Mutating a minibinder against a Chitinophaga lipocalin-like protein

The starting design was a 71-residue minibinder that sat against its target, a lipocalin-like domain-containing protein from Chitinophaga, using its first and third strands and nearby loops. All structures and effects on binding described here come from modelling, and none has been tested experimentally.

Target sequence: MKKLLFSAAVAALFFTACKKDDDNSNKGSFTVNGKTYVTNYGYESIDASEGNGWGDIAFFSDNLTTLNSETYTGTVHYVDLGIDTLIDGATYTYLSSGDASYDKTKNFYYAEVEANMKLVNGSWVSSADEVELYSPNSGTVTVKKSGSDYTVSYNLKYDDNVTVTGSYSGTLSKE

Starting binder sequence: MKREANVHLKEELSEDGKVEYYARIVDPDEKIKPEDFVPITKEEYEELKKKFGLEGRKKWPGPTRARVLID

Computed backbone of the complex, before any changes:
């Protein structure tokens, strides 16, 4: 129920902003442990310098072109999905890249999830409320392409029944 | 004969203000968990970045990572 104390504090923060129709402000988010984190900045990295040409896409809470990773102090959230080829209409299932059945057109090989990652002058600082996940047990990623826009949905299951669900709709900038 | 491996390198700021360095180099089919990072020296950290061609990667604040071939 949104009458909770945290809802009152969050509602107080939204109080000045809730009068604004803001339905275009969020391009993406993910939910883990009952909390939702906004990730409005999408990226793709098909840089062959990562070895054998393995690719990924990522959704961040912050704009990496303006965030100075050496001086930033604050909290970031992101999802990084290991997908080699983005195919319109595809649904990818998780397989480790070492699995003999791994297929670049049907599988994703990696899904890192970070929530409440704290940075102090660019340095990662561990905290008790941080979520740090790397290797799912299972999951799906669905990709739709329309011109330069992507719509990506993901559902990931990790150890201890931790589930991450999320989406992103927008462009993917290359890094 | 070389084999594929997942490499993760990270640095963290400890509570006493020191930068600590960690690495993880594992087979591709092993799960990666936060506790699997092993502390290493700064010199080892820089050596691994050089060995695997990971210098200059600053695309995101998380760990430096790649799939690489190792002996």
């Amino acid at each position: 129920m949104k009458k909770l104390l945290f809802s009152a504090a969050v509602a107080a923060l939204f109080f000045t902003a809730c009068k604004k129709d803001d339905d275009n402000s969020n391009k993406g988010s993910f939910t883990v442990n009952g909390k939702t984190y906004v990730t409005n900045y999408g990226y793709e990295s098909i840089d062959a310098s990562e070895g054998n040409g393995w690719g990924d896409i990522a959704f961040f809470s912050d704009n990496l072109t303006t965030l100075n990773s050496e001086t930033y102090t604050g909290t970031v959230h992101y999802v990084d999905l290991g997908i080699d080829t983005l195919i319109d209409g595809a649904t990818y299932t998780y397989l480790s890249s070492g699995d003999a059945s791994y297929d670049k057109t049907k599988n994703f090989y990696y899904a890192e999830v970070e929530a409440n990652m704290k940075l102090v002058n660019g340095s990662w600082v561990s905290s008790a409320d941080e979520v740090e996940l790397y290797s799912p047990n299972s999951g799906t990623v669905t990709v739709k392409k329309s011109g330069s826009d992507y719509t990506v949905s993901y559902n990931l299951k990790y150890d201890d029944n931790v589930t991450v669900t999320g989406s992103y709709s927008g462009t993917l900038s290359k890094e | 004969m070389k084999r594929e491996a997942n490499v993760h390198l990270k640095e963290e700021l400890s509570e006493d203000g020191k930068v600590e360095y960690y690495a993880r180099i594992v087979d591709p089919d092993e799960k990666i968990k936060p506790e699997d990072f092993v502390p290493i020296t700064k010199e080892e950290y820089e050596e691994l970045k050089k060995k695997f061609g990971l210098e200059g990667r600053k695309k995101w604040p998380g760990p430096t990572r790649a799939r690489v071939l190792i002996d």

On the binder's first strand, His8 rested against target Tyr110 and hydrogen-bonded to it. Binder Lys10 and Glu12 lay on target Trp124 while reaching target Glu132 and Ser126, respectively, and binder Leu13 paired its backbone with that same tryptophan. The loop carrying binder Trp60, Pro61 and Pro63 covered a largely aromatic patch that included target Phe60 and Tyr134. From the third strand, binder Arg65 formed salt bridges with target Asp56 and Asp80, and binder Arg67 lay against target Trp54. Each variant was made from the running best and compared with it.

1. R65S and R67Y were introduced together on the third strand, and predicted affinity fell sharply. The variant could not be placed reliably on the target, so its new contacts are unknown. Serine is too short and lacks the charge to reproduce the salt bridges from binder Arg65 to target Asp56 and Asp80, while tyrosine replaced the arginine lying on target Trp54. Either change could have contributed.

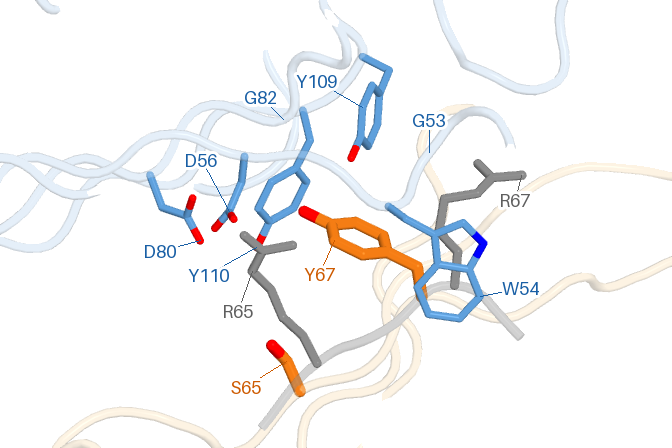
R65S and R67Y near target Trp54, Asp56, Asp80 and Tyr110, with old side chains in gray, new ones in orange and target residues in blue. Here and below, any dashes link polar atoms that lie close in one sampled model; the text follows the consensus of the predictions, so the two can differ.

2. I32F left computed binding about where it was. Neither isoleucine nor phenylalanine made a persistent contact with the target from this loop position, so the larger ring apparently had nothing to offer. The starting design remained the running best.

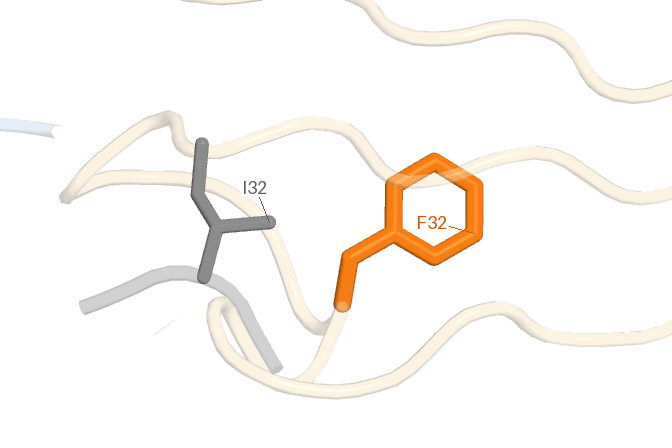
I32F, with the old binder laid onto the new pose and no target residue near enough to draw.

3. With P28V and P61K, both in loops, predicted affinity was essentially unchanged. Binder Val28 made a backbone hydrogen bond to target Ser96, which the proline had only grazed. Binder Lys61 traded nonpolar contact with target Phe60 and Leu119 for a salt bridge to target Asp56. The pose shifted, bringing binder Glu4 onto target Trp54 but breaking the bridge from binder Lys10 to target Glu132, among other changes. Gains and losses seem to have cancelled, and the pair was not kept.

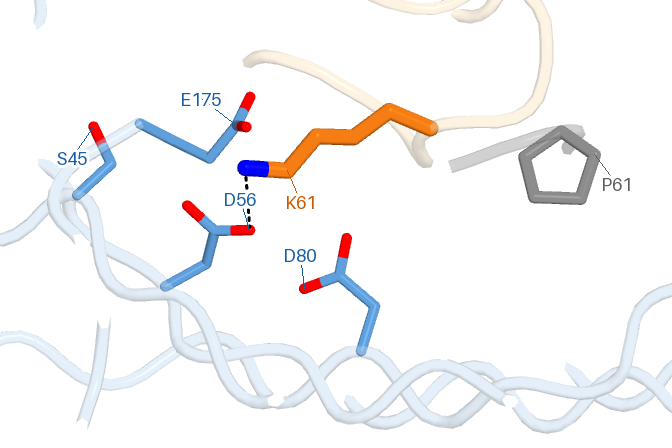
P61K near target Ser45, Asp56, Asp80 and Glu175, with the old binder laid onto the new pose.

4. The variant carrying L13Y and P61V was a much poorer predicted binder, and it had no dependable pose. Binder Leu13 had fitted against target Ser123 and Val125, where a tyrosine might crowd the backbone pairing with target Trp124. Valine at 61 remained nonpolar but lacked proline's restraint on the loop. The two effects cannot be separated here.

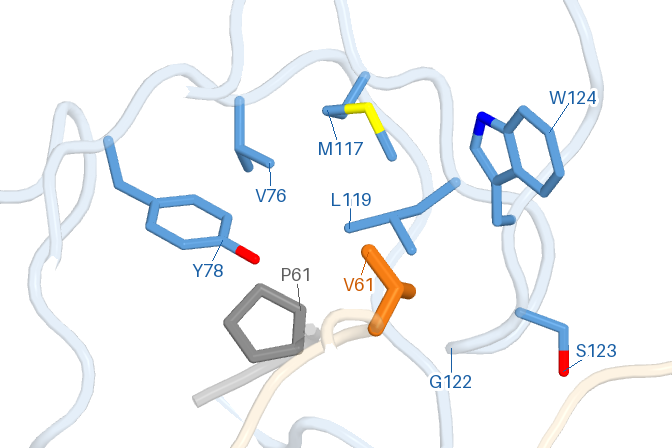
P61V among target Val76, Tyr78, Met117, Leu119 and Trp124.

5. R67Y on its own made the modelled interface deteriorate, again leaving the binder's placement uncertain. Binder Arg67 had lain on target Trp54, and a flexible, positively charged side chain can suit the face of an indole ring in a way tyrosine may not. This mutation could therefore explain part of the first variant's decline, though that was larger.

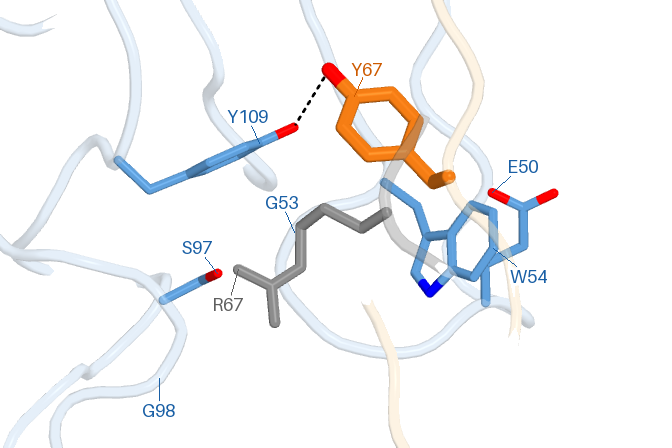
R67Y beside target Glu50, Trp54, Ser97 and Tyr109.

6. P34A made no appreciable difference to predicted affinity. The loop proline had no lasting contact with the target, and the alanine merely brushed target Ser135. In this pose the position seemed to contribute little, and the proline stayed.

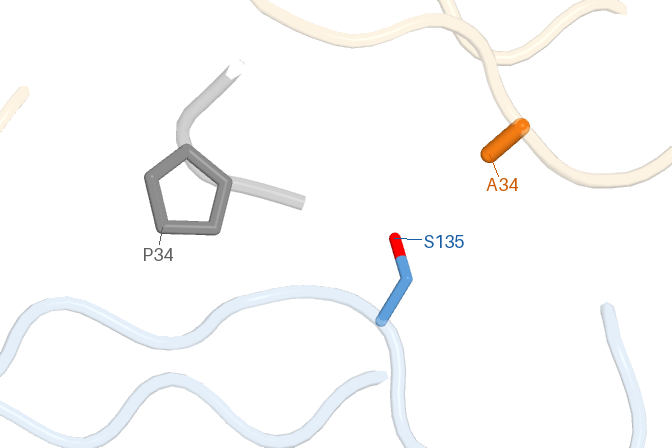
P34A beside target Ser135, with the old binder laid onto the new pose.

7. When E11F was combined with K33S, computed binding went down steeply. Binder Glu11, on the first strand, had only skimmed target Trp124, and binder Lys33, in a loop, had been just within reach of target Asp159. No trustworthy pose emerged for the variant, and such marginal starting contacts do not explain so large a drop.

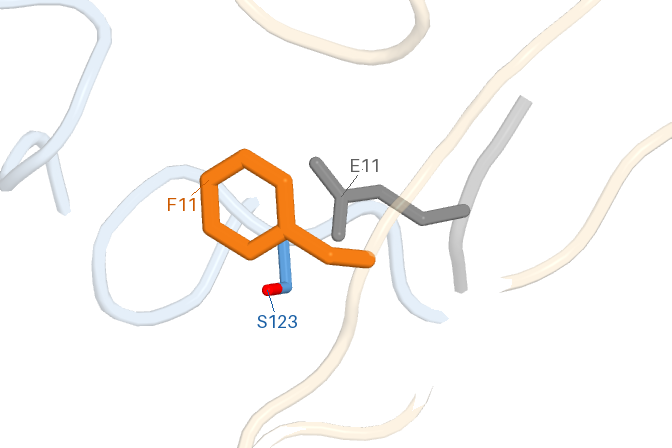
E11F next to target Ser123.

8. L13F with R67I gave a large fall in predicted affinity, with no well-defined placement on the target. Once again an aromatic ring replaced binder Leu13, and the arginine against target Trp54 was removed. The result fitted a preference for the original side chains, although position 13 had changed only alongside other mutations and its share remained unknown.

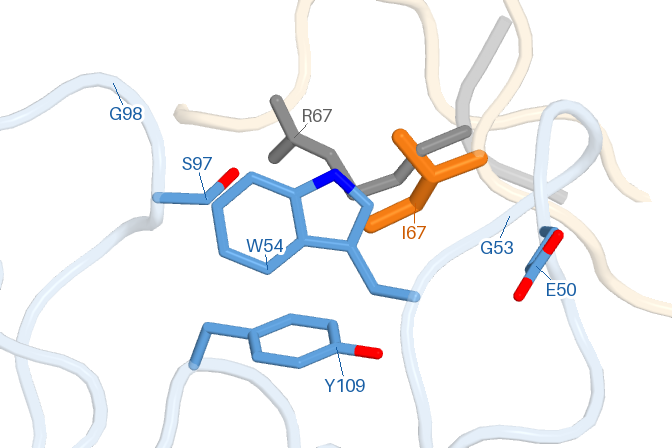
R67I beside target Glu50, Trp54, Ser97 and Tyr109.

9. H8F improved the modelled interface greatly. Phenylalanine gave up the histidine's hydrogen bond to target Tyr110 but stayed against its ring, which suggests that this first-strand site valued a nonpolar aromatic face more than a polar partner. Contacts also appeared farther away: binder Lys58 hydrogen-bonded to the backbone of target Leu64, binder Lys59 met target Glu70, and binder Trp60 hydrogen-bonded to target Tyr78. This variant became the running best.

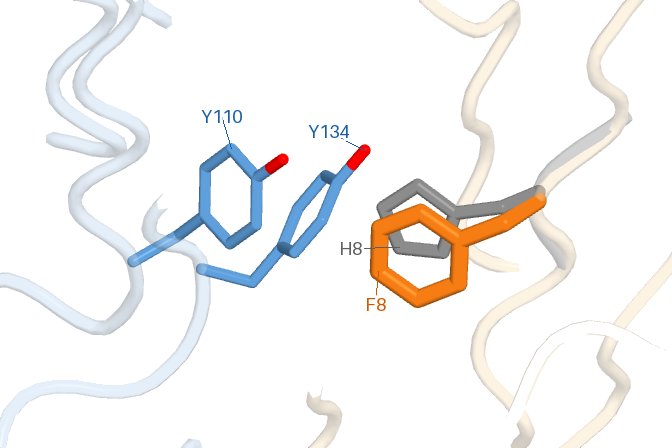
H8F with target Tyr110 and Tyr134.

10. After K33Y, computed binding went down substantially. In the running best, binder Lys33 now formed a salt bridge with target Asp159, whereas the tyrosine found no regular partner. Neighbouring binder Lys31 also lost its hold on target Ser135 and Asn137, and a new hydrogen bond from binder Arg24 to target Ser135 did not compensate. The positive charge probably helped to anchor this whole loop.

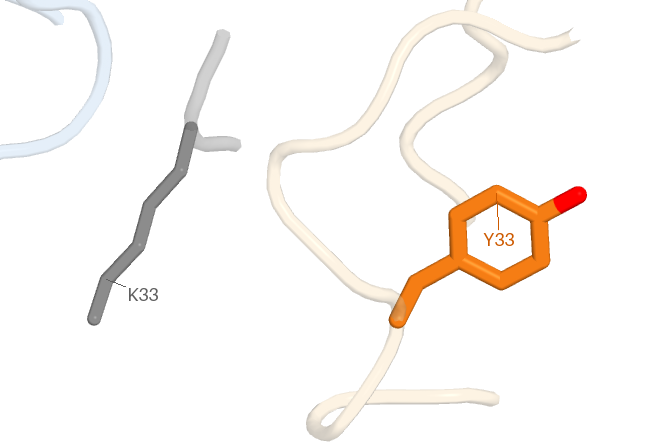
K33Y, with the old binder laid onto the new pose and no target residue close enough to show.

11. E11D together with G62I produced a poorer predicted binder. Both residues actually gained contacts: binder Asp11 hydrogen-bonded to target Ser123 and paired its backbone with target Trp124, while binder Ile62 pressed against target Phe60 and Tyr78. However, binder Trp60 lost Tyr78 and binder Leu13 lost Ser123. The new residues may have displaced useful neighbours, or the loop may have needed glycine's conformational freedom.

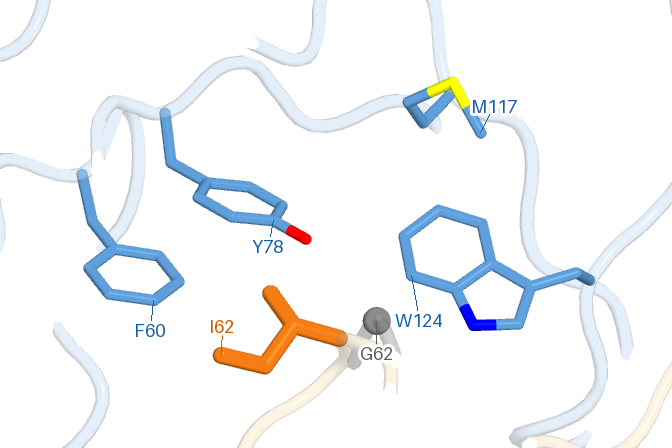
G62I among target Phe60, Tyr78, Met117 and Trp124.

12. Predicted affinity fell markedly with K10Y and K59Q. Binder Tyr10 still lay on target Trp124 but could not form the salt bridge to target Glu132. Binder Gln59 kept a backbone hydrogen bond to target Ser69 while losing the lysine's other contacts with target Ser69, Glu70 and Gly122, and binder Trp60 again left target Tyr78. Removing positive charges from beside acidic residues was a plausible cause, though neither mutation was tested alone.

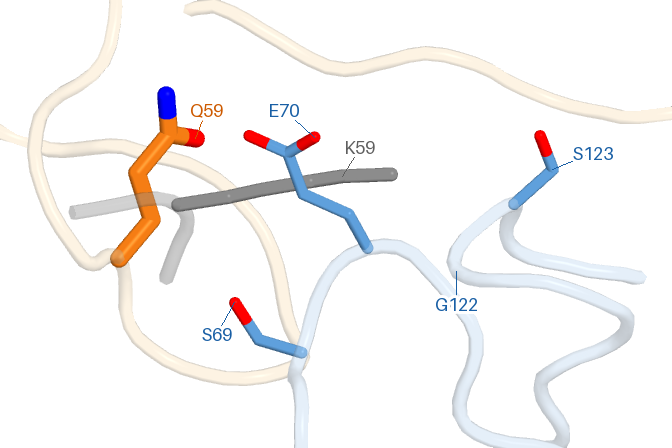
K59Q near target Ser69, Glu70, Gly122 and Ser123.

13. E12L and V68L left the modelled interface about as good as before. Binder Leu12 stayed on target Trp124 without the glutamate's hydrogen bond to target Ser126, suggesting that this bond was dispensable. Position 68, on the third strand, had no consistent target contact with either side chain. Binder Pro63 gained target Glu112 as binder Lys59 and Trp60 lost some contacts, and the running best stood.

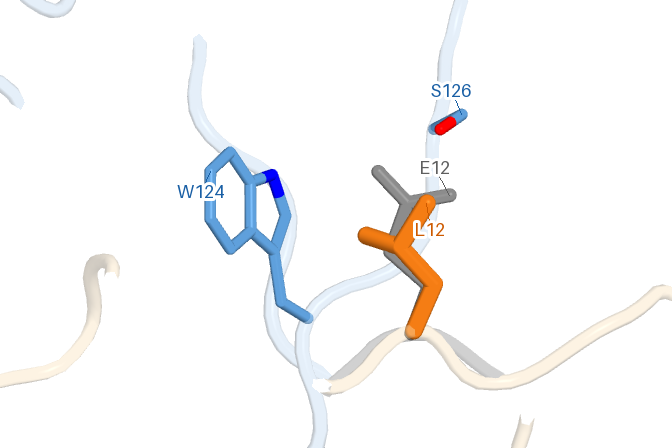
E12L with target Trp124 and Ser126.

14. Pairing D29L with V68Y sent computed binding down. Binder Leu29 settled on target Gly98, where the loop aspartate had only grazed target Ser96, and binder Tyr68 reached target Lys2 and hydrogen-bonded to its backbone. Meanwhile binder Arg65 lost its salt bridge to target Asp80, and binder Trp60 slipped off target Tyr78. The added peripheral contacts may have been worth less than the central ones lost.

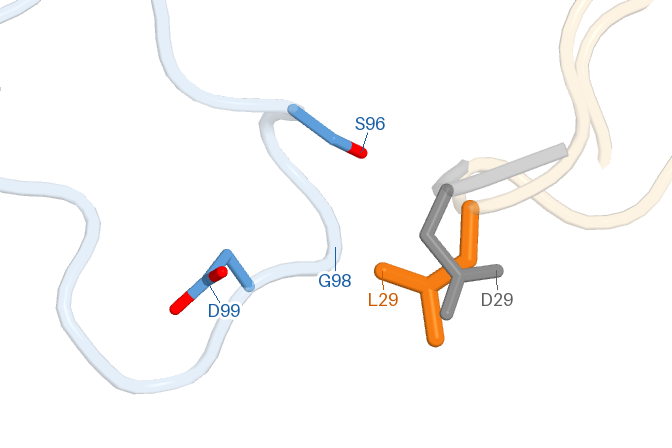
D29L near target Ser96, Gly98 and Asp99.

15. K10R plus K33M made the modelled interface deteriorate badly. Binder Arg10 preserved both the contact with target Trp124 and the bridge to target Glu132. Binder Met33, being uncharged, lost the bridge to target Asp159 and only skirted that residue and target Tyr134. Binder Trp60 also lost its hydrogen bond to target Tyr78. Given the result of K33Y alone, position 33 was the likelier cause, although a cost from Arg10 cannot be excluded.

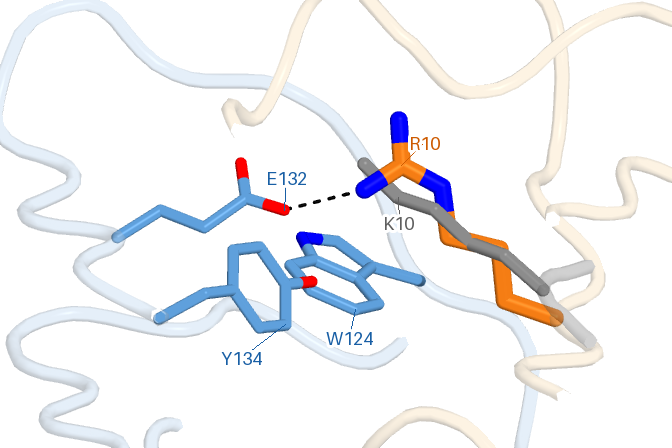
K10R with target Trp124, Glu132 and Tyr134.

16. With N6W and W60R, predicted affinity rose. Binder Asn6 had made no stable contact from the first strand, whereas tryptophan reached the ring of target Tyr109. Binder Arg60 gave up target Tyr78 but stayed on target Phe60, met target Leu64 and formed a salt bridge with target Asp56. Arginine's long aliphatic stem and charged tip seem suited to this mixed nonpolar and acidic patch. Binder Pro61 and Pro63 gained contacts while binder Lys59 lost some. The benefit belongs to the pair, and both were carried into the new running best.

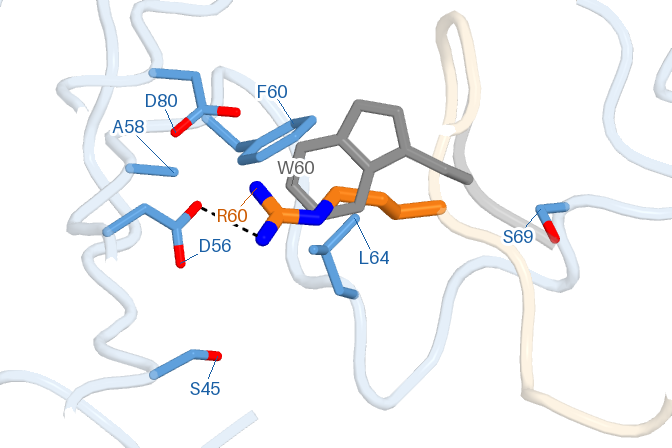
W60R among target Asp56, Phe60, Leu64 and Asp80.

17. V19I and R24I, both on the second strand, yielded a better predicted binder. Position 19 remained at the very edge of target Ser123, and position 24 had no persistent target contact before or after, so direct contacts do not account for the gain. Elsewhere, binder Pro28 acquired backbone hydrogen bonds with target Ser97 and Gly98, while binder Arg67 lost a bond to the backbone of target Asn52. Isoleucine favors strand conformations and may have steadied the binder's sheet. Both mutations joined the running best.

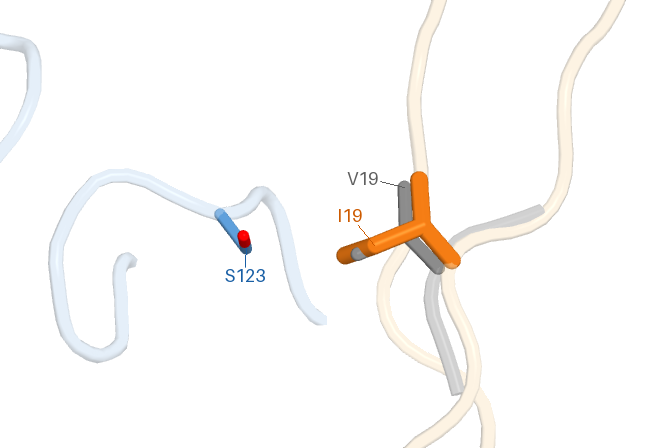
V19I beside target Ser123.

18. D29L, this time alone, lowered predicted affinity. The leucine kept the aspartate's contact with target Gly98 and added target Asp99, and binder Arg65 gained a bridge to target Asp56. However, binder Trp6 lost the contacts it had by then made with target Trp54 and Ser97, including a hydrogen bond to the serine. As in the earlier variant with Leu29, a local gain came with losses elsewhere, perhaps because leucine altered how this loop sat. Asp29 was retained.

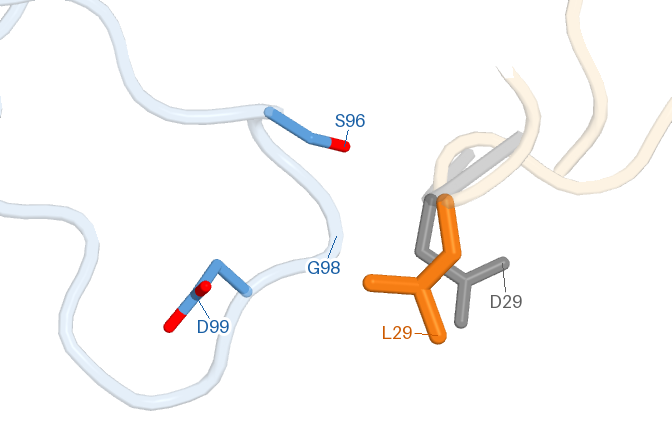
D29L alongside target Ser96, Gly98 and Asp99.

The best design overall was variant 17, which carried N6W, H8F, V19I, R24I and W60R. It was a far better predicted binder than the starting design, and its interface was modelled with confidence.

Final binder sequence: MKREAWVFLKEELSEDGKIEYYAIIVDPDEKIKPEDFVPITKEEYEELKKKFGLEGRKKRPGPTRARVLID

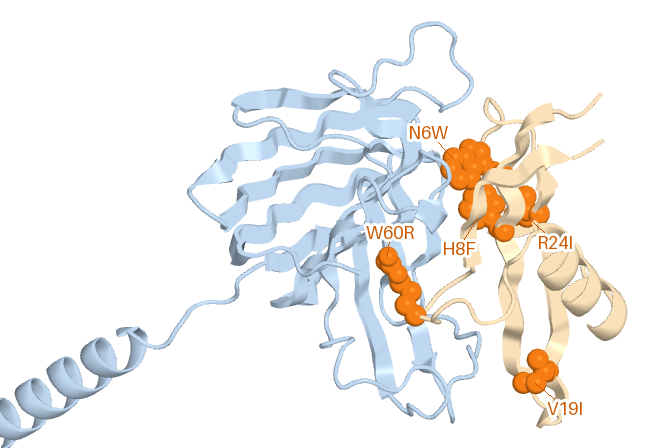
The final complex, with the target in pale blue, the binder in pale orange and the side chains that differ from the start as orange spheres.

The predictions favor a binder that covers this target's exposed aromatic rings and sets positive charges beside its acidic residues. On the first strand, the clearest preference is for phenylalanine at binder position 8, against target Tyr110. Tryptophan at 6, lying on target Trp54, Ser97 and Tyr109, was favored jointly with arginine at 60, which spans target Phe60 and Leu64 and bridges to target Asp56 and Glu175. Binder Lys10, Glu12 and Leu13 hold the strand along target Trp124, with leucine apparently tolerated at 12, while binder Pro61 and Pro63 cover the neighbouring nonpolar surface. Isoleucines at 19 and 24 were favored as a pair, probably indirectly.

Single mutations support keeping binder Lys33 opposite target Asp159, binder Arg67 on target Trp54, and aspartate rather than leucine at binder position 29. Less directly, the models favor keeping the positive charges at binder positions 10 and 65, facing target Glu132 and Asp80. They argue against neutralizing these basic residues and, more tentatively, against an aromatic ring at 13 or a bulky side chain at 62. Extra contacts did not by themselves raise predicted affinity, particularly where established ones were lost in exchange.